Student: The target is the transcriptional regulator MraZ from Mycoplasmatota.

Target sequence: MYGKYPRTIDSKNRVMLPSKLRDNLGSKFYMTIGMENMVELRSQSEFNNFASKLNQQSNFDPKARMLKRLWLGNTQEIETDSQGRFVIPKQFLDKAAIQKDVIFVGMGNLVELWSLEKLTAYDEEISVEEMNAAAMHLADKDF

Starting binder: MSSSSSSSSKRERRESIEELLERLEQQFLKELEEAEDPEEAMEYIRNYRQIVRKLVKLMAEIDQ

Tutor: Every structure here is computed, and every verdict on binding comes from a prediction about the interface, with nothing measured.

Student: The first trial is M59F, in the binder's second helix. The starting design has no reliable pose, so M59 has no known partners. Is the variant a weaker or stronger partner for the target?

Tutor: Weaker, the prediction says. It has no reliable pose either, so contacts cannot explain the drop. The start remains our baseline.

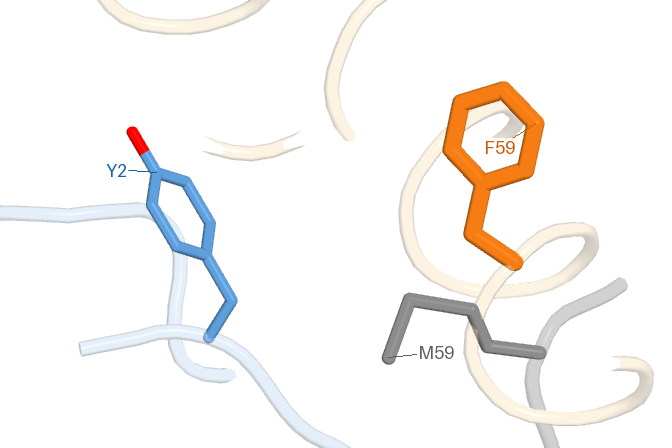
M59F near target Y2, with the old side chain gray, the new one orange and target residues blue. In every panel, a dashed line is a polar contact in that particular model; the text goes by what most predictions agree on, which may be fewer bonds.

Student: R23Y and E31K change the first helix, again with no contacts to go on. Are they likely to reinforce the interaction?

Tutor: No, it is likely left as is. The binder still finds no settled position, so this says little about either site. Neither edit is kept.

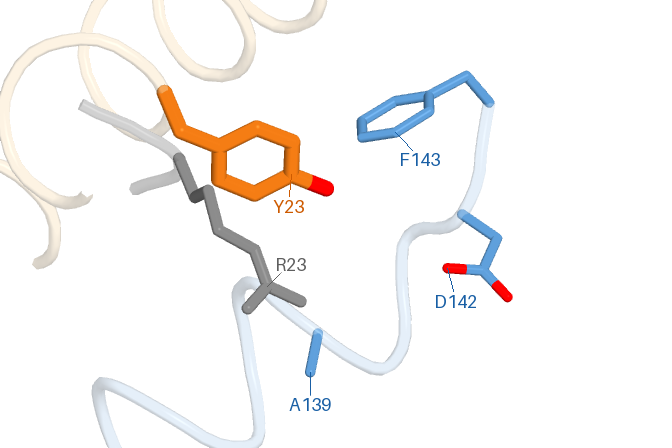
R23Y with target A139, D142 and F143.

Student: Evaluate L21A, which shortens another first-helix residue with no assigned contacts: better binder, worse or equivalent?

Tutor: A better binder, as modelled. A credible pose emerges, with A21 against target Y2. The small methyl group may let the helix settle closer to that ring. L21A enters the baseline.

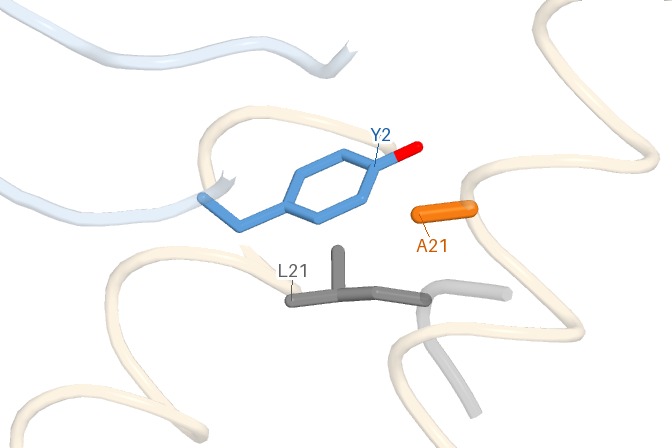
L21A beside target Y2.

Student: Binder E33, in the first helix, only grazes target K53 and Q56. Does E33R bind more tightly or more loosely than the baseline?

Tutor: More loosely, by prediction, so it is dropped. R33 makes no lasting contact. Binder L32 loses target F50, although binder R49 gains target L110. A positive charge may be unwelcome near the target's K53.

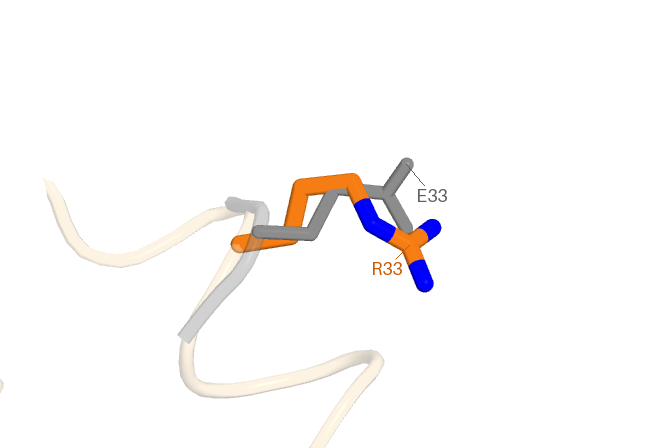
E33R, with the old binder overlaid on the new pose and no target residue near enough to draw.

Student: In the second helix, R49 forms a salt bridge with target E40, lies near the like-charged R42 and rests on M107. Binder Q50 hydrogen-bonds to target Y122 and packs against it and I126. Would R49E with Q50G disrupt binding?

Tutor: Yes, predicted binding is badly disrupted, and no dependable pose remains. Glutamate would face a like charge in target E40, while glycine removes a side chain and tends to loosen helices. Either could be responsible.

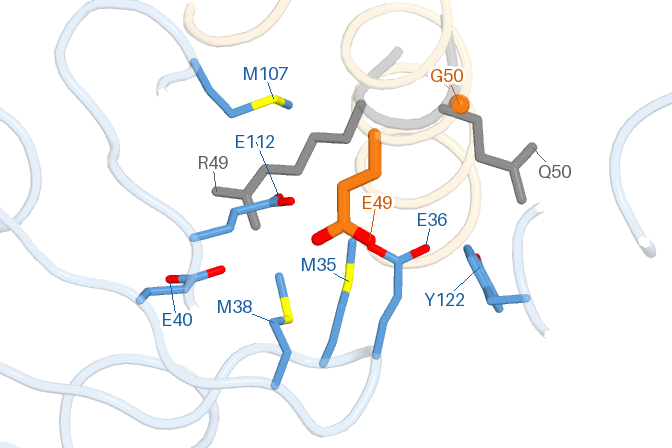
R49E and Q50G overlaid on the baseline's pose, with target residues including E40, M107 and Y122.

Student: Binder L32 lies against target F50, L54 and W71, and binder V56 against target Y2, G3, K4 and V105. Do L32F and V56L make a weaker or stronger partner?

Tutor: Much weaker, it appears from the model, which can no longer place the binder with confidence. Both edits add bulk where packing already exists, so crowding is plausible at either site.

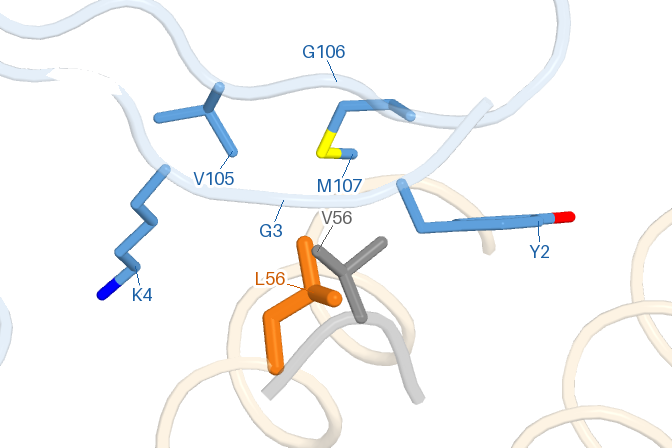
V56L among target Y2, G3, K4 and V105.

Student: D37, in the loop between the binder's helices, just brushes target K63. Is D37M likely to reinforce the interaction?

Tutor: No, it is likely undermined severely, and the pose becomes uncertain. So faint a contact hardly explains that. Aspartate often caps the start of a helix, a job methionine does poorly, but that is conjecture.

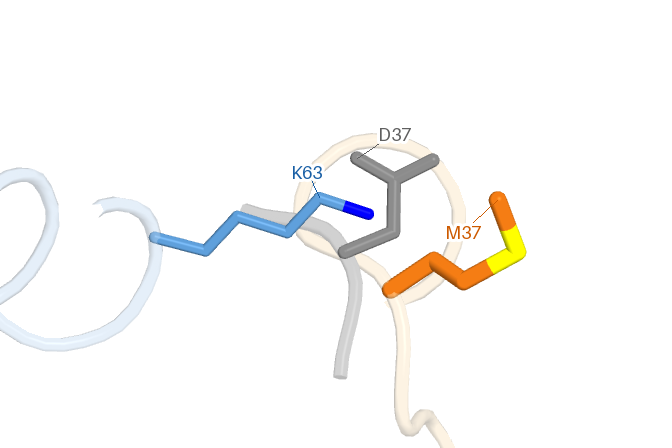
D37M overlaid on the baseline's pose, near target K63.

Student: E31, in the first helix, has no consistent contact with the target. How do you evaluate E31L?

Tutor: As a better binder in the prediction, and it is carried forward. L31 packs against target L138 and K141. Binder N47 gains a hydrogen bond to target H137 and touches L138, while binder L32 loses target F50. Leucine probably supplies a nonpolar surface that suits this end of the target.

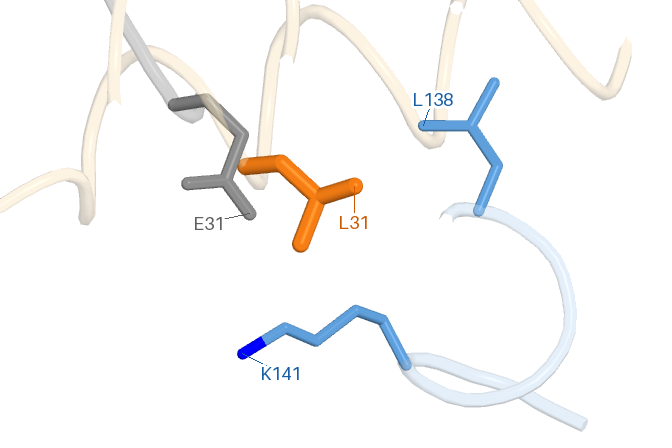
E31L with target L138 and K141.

Student: Binder E18 rests against target Y2 from the first helix. Does E18D bind more tightly or more loosely?

Tutor: Far more loosely, the model suggests, with no trustworthy pose. The charge is unchanged, so aspartate's shorter reach or its poorer fit in helices is the likelier cause.

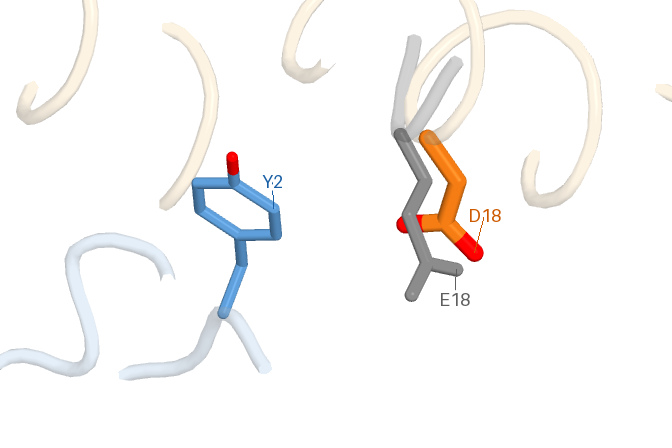
E18D beside target Y2.

Student: In the second helix, I45 touches target M35 and W71, and Q50 now touches target I126 and M131. Would I45T with Q50L disrupt binding?

Tutor: No, together they enhance predicted binding, and both join the baseline. T45 keeps target M35, and L50 covers target Y122, I126 and M131. Leucine seems well matched to that hydrophobic patch, though neither edit is tested alone.

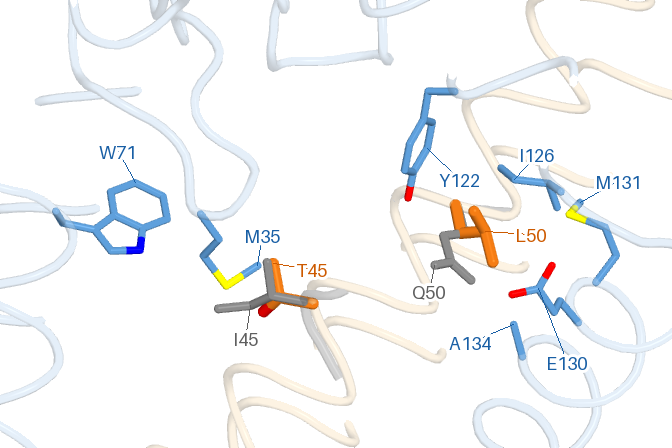
Q50L and I45T with target M35, W71, Y122, I126 and M131.

Student: Binder Y48, in the same helix, leans on target L138. Is the Y48F variant a weaker or stronger partner?

Tutor: It is predicted to be much weaker. F48 still meets target L138, and binder E22 even gains target Y2. The hydroxyl appears to matter, but the contacts do not show why.

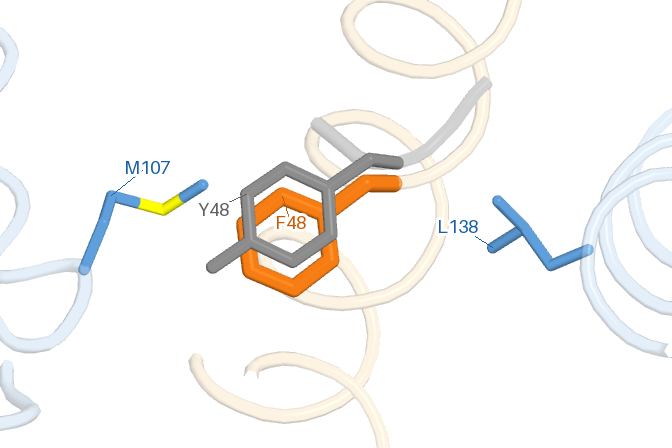
Y48F with target M107 and L138.

Student: Binder E18 packs against target Y2. In the second helix, R53 forms salt bridges with target E36 and E112 and lies against M107 and W114. Are E18V and R53K likely to reinforce the interaction?

Tutor: No, they likely undermine it heavily, leaving no reliable pose. Lysine keeps the charge but lacks arginine's broad tip for bridging two carboxylates. Yet valine, like aspartate earlier, shortens binder position 18, which might be enough by itself.

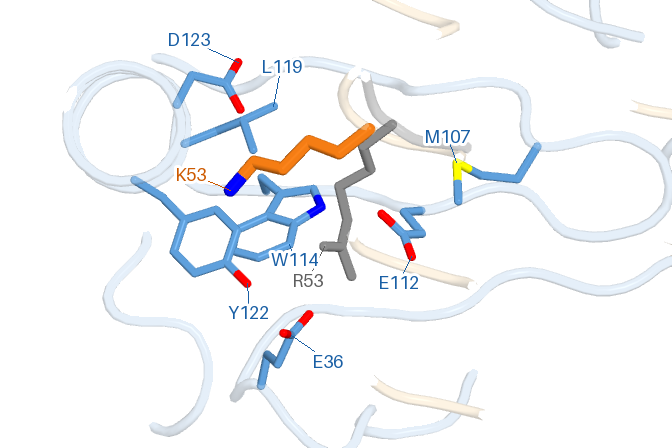
R53K overlaid on the baseline's pose, with target E36, M107, E112 and W114.

Student: Binder E22 scarcely reaches target Y2, and the binder's own E40, in the second helix, has no stable contact. Evaluate E22S with E40R.

Tutor: A far worse binder, as computed. S22 still only skims target Y2 and R40 finds no partner, while binder Y48 loses target L138. The edited sites offer little explanation, though a change in the binder's charge or helix stability might act indirectly.

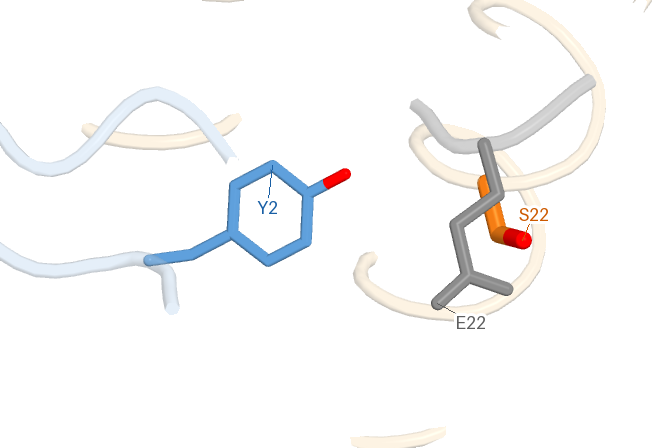
E22S near target Y2.

Student: Binder R14 hydrogen-bonds to the backbone of target Y2. Binder N47 hydrogen-bonds to target H137 and touches A134 and L138. With R14M and N47L, is binding tighter or looser?

Tutor: Much looser, according to the prediction. M14 has no steady contact, and L47 touches target A134 and H137 without the hydrogen bond. Binder Y48 also loses target L138, and binder A60 loses target K4. Removing two polar anchors probably hurts, though their shares cannot be separated.

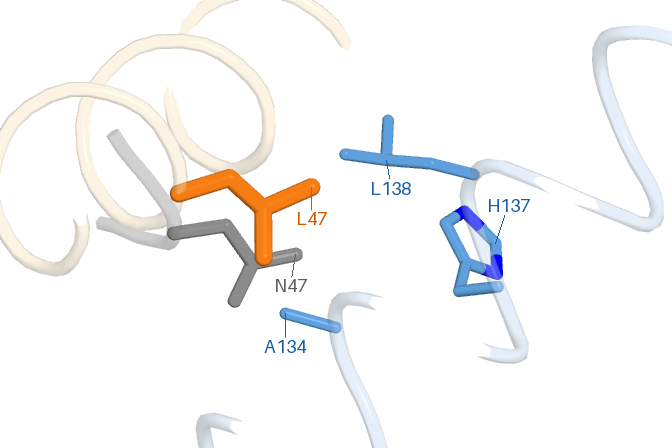
N47L with target A134, H137 and L138.

Student: Binder L31 sits on target L138, and binder R49 still pairs with target E40, near R42 and against M107. Would L31E and R49Y disrupt binding?

Tutor: Yes, severely in the model, and the pose is no longer credible. One edit undoes a favorable leucine, and the other removes the charge behind a salt bridge. Both replacements of R49 fare poorly, but each comes with a second edit.

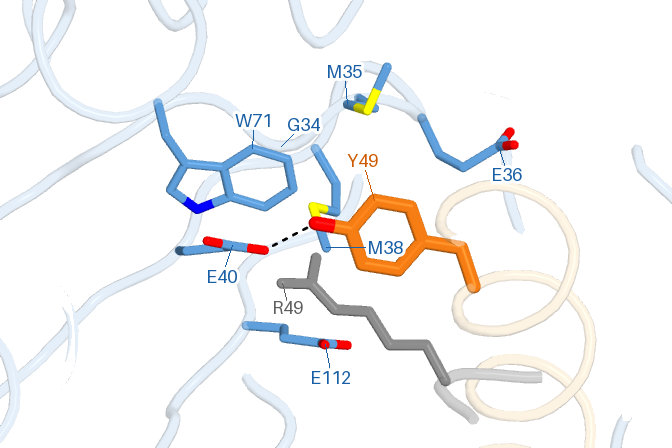
R49Y with nearby target residues including M35, E36, E40 and E112.

Student: Binder A21 touches target Y2. Does A21L, restoring the original residue, give a weaker or stronger partner?

Tutor: Weaker, the calculation indicates. L21 also touches target Y2, but binder R14 and E18 lose their hold on that residue, and binder V56 loses target V105. As with the earlier L21A, this suggests that a small side chain here lets its neighbors reach the target.

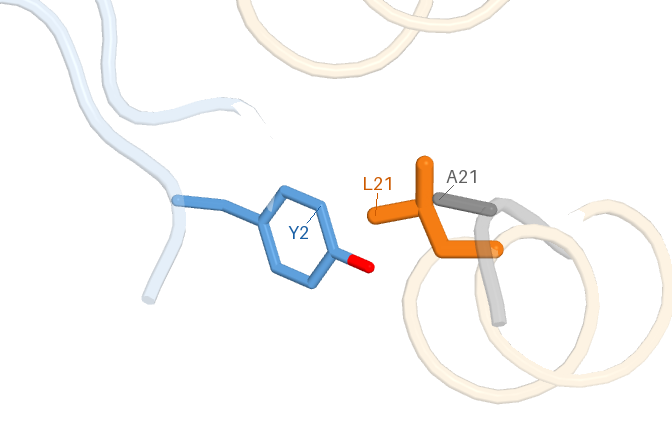
A21L beside target Y2.

Student: In the second helix, E43 contacts target H137, and V52 contacts target Y2 and M107. Is the interaction likely to be reinforced by E43I and V52K?

Tutor: No, it is likely much undermined. Both new residues keep those contacts, K52 adds a hydrogen bond to the backbone of target M107, and binder E22 forms one with target Y2. However, binder Y48 loses target L138, and binder V56 loses target K4. Burying lysine's charge may cost more than the new bonds repay, though E43I could contribute too.

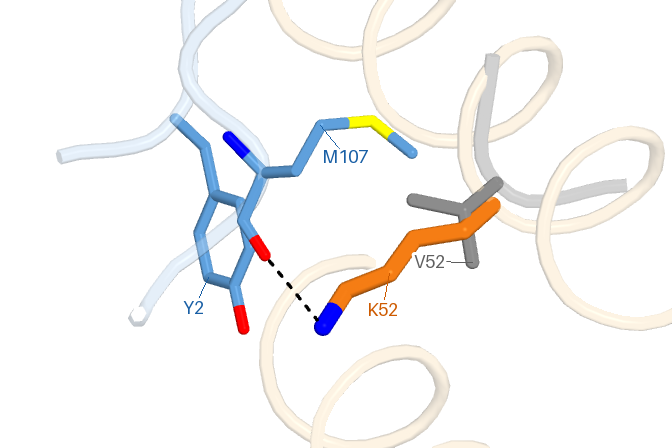
V52K with target Y2 and M107.

Student: At the start of the second helix, P38 packs against target K63 and M66, while A41 barely reaches target L67. Evaluate P38G with A41F.

Tutor: A better binder by prediction, so this becomes the baseline. The G38 backbone hydrogen-bonds to target Q57 and D61, and F41 nestles among target F50, K53, L54, Q57, L67 and W71. Binder L29 and L32 gain target K53, and binder E22 gains target Y2. The ring plausibly fills a largely hydrophobic hollow, while glycine frees a backbone NH that proline lacks. Either or both may help.

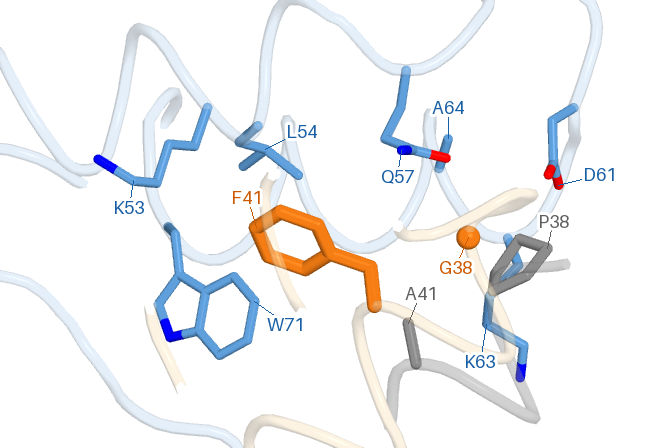
A41F and P38G with target K53, L54, Q57, D61 and W71.

Student: Binder Q27, in the first helix, hydrogen-bonds to the backbone of target L138 and touches F143. Does Q27R bind more tightly or more loosely?

Tutor: Neither; it is expected to bind about as well. R27 keeps the backbone bond but gives up target F143, suggesting that this packing is dispensable or compensated. The baseline keeps Q27.

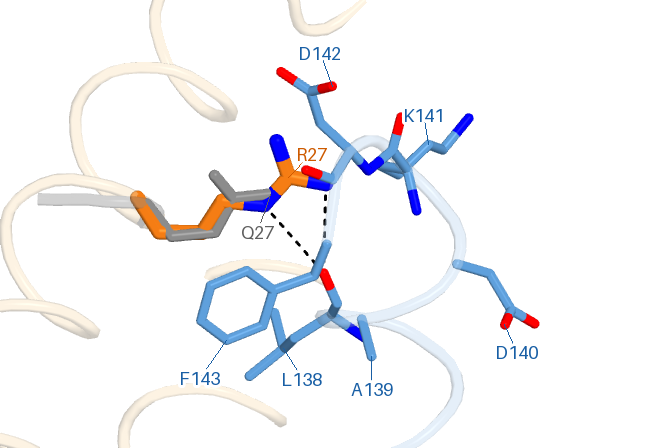
Q27R with target L138 through F143.

Student: Which design is best overall?

Tutor: The one carrying L21A, E31L, P38G, A41F, I45T and Q50L. It has a confident modelled interface and is predicted to bind far better than the start.

Its sequence is: MSSSSSSSSKRERRESIEELAERLEQQFLKLLEEAEDGEEFMEYTRNYRLIVRKLVKLMAEIDQ

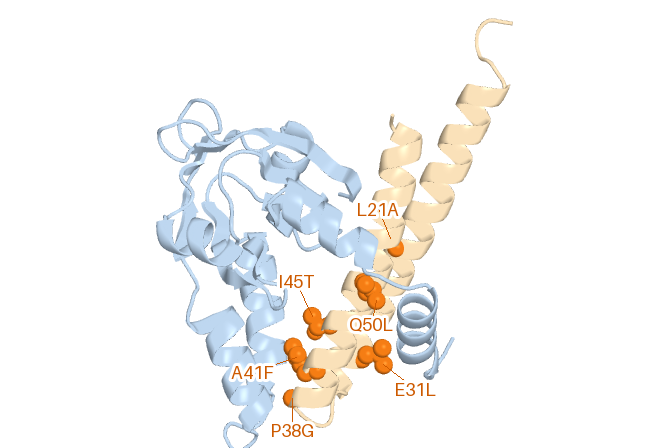
The whole final complex, with the target pale blue, the binder pale orange and side chains that differ from the start as orange spheres.

Student: What does this target want from a binder?

Tutor: The predictions favor nonpolar side chains sized to their sites. Single edits support a small alanine at binder position 21, against target Y2, and leucine at 31, against target L138. Paired edits suggest an aromatic ring at 41 among target F50, L54, L67 and W71, glycine at 38, and leucine at 50 against target I126 and M131. The compact binder residues V52 and V56 complete the packing around target Y2.

They also favor keeping the polar anchors, though the evidence comes from paired edits. Binder R49 pairs with target E40, and binder R53 with target E36 and E112. Binder R14 hydrogen-bonds to the backbone of target Y2, and binder N47 to target H137.

The predictions argue against extra bulk at binder position 21 and a positive charge at 33, and more tentatively against larger residues at 32 or 56 and lysine at 52. They also favor leaving binder E18, D37 and Y48 in place, since shortening the glutamate, replacing the loop aspartate or removing the tyrosine's hydroxyl each sharply weakens modelled binding.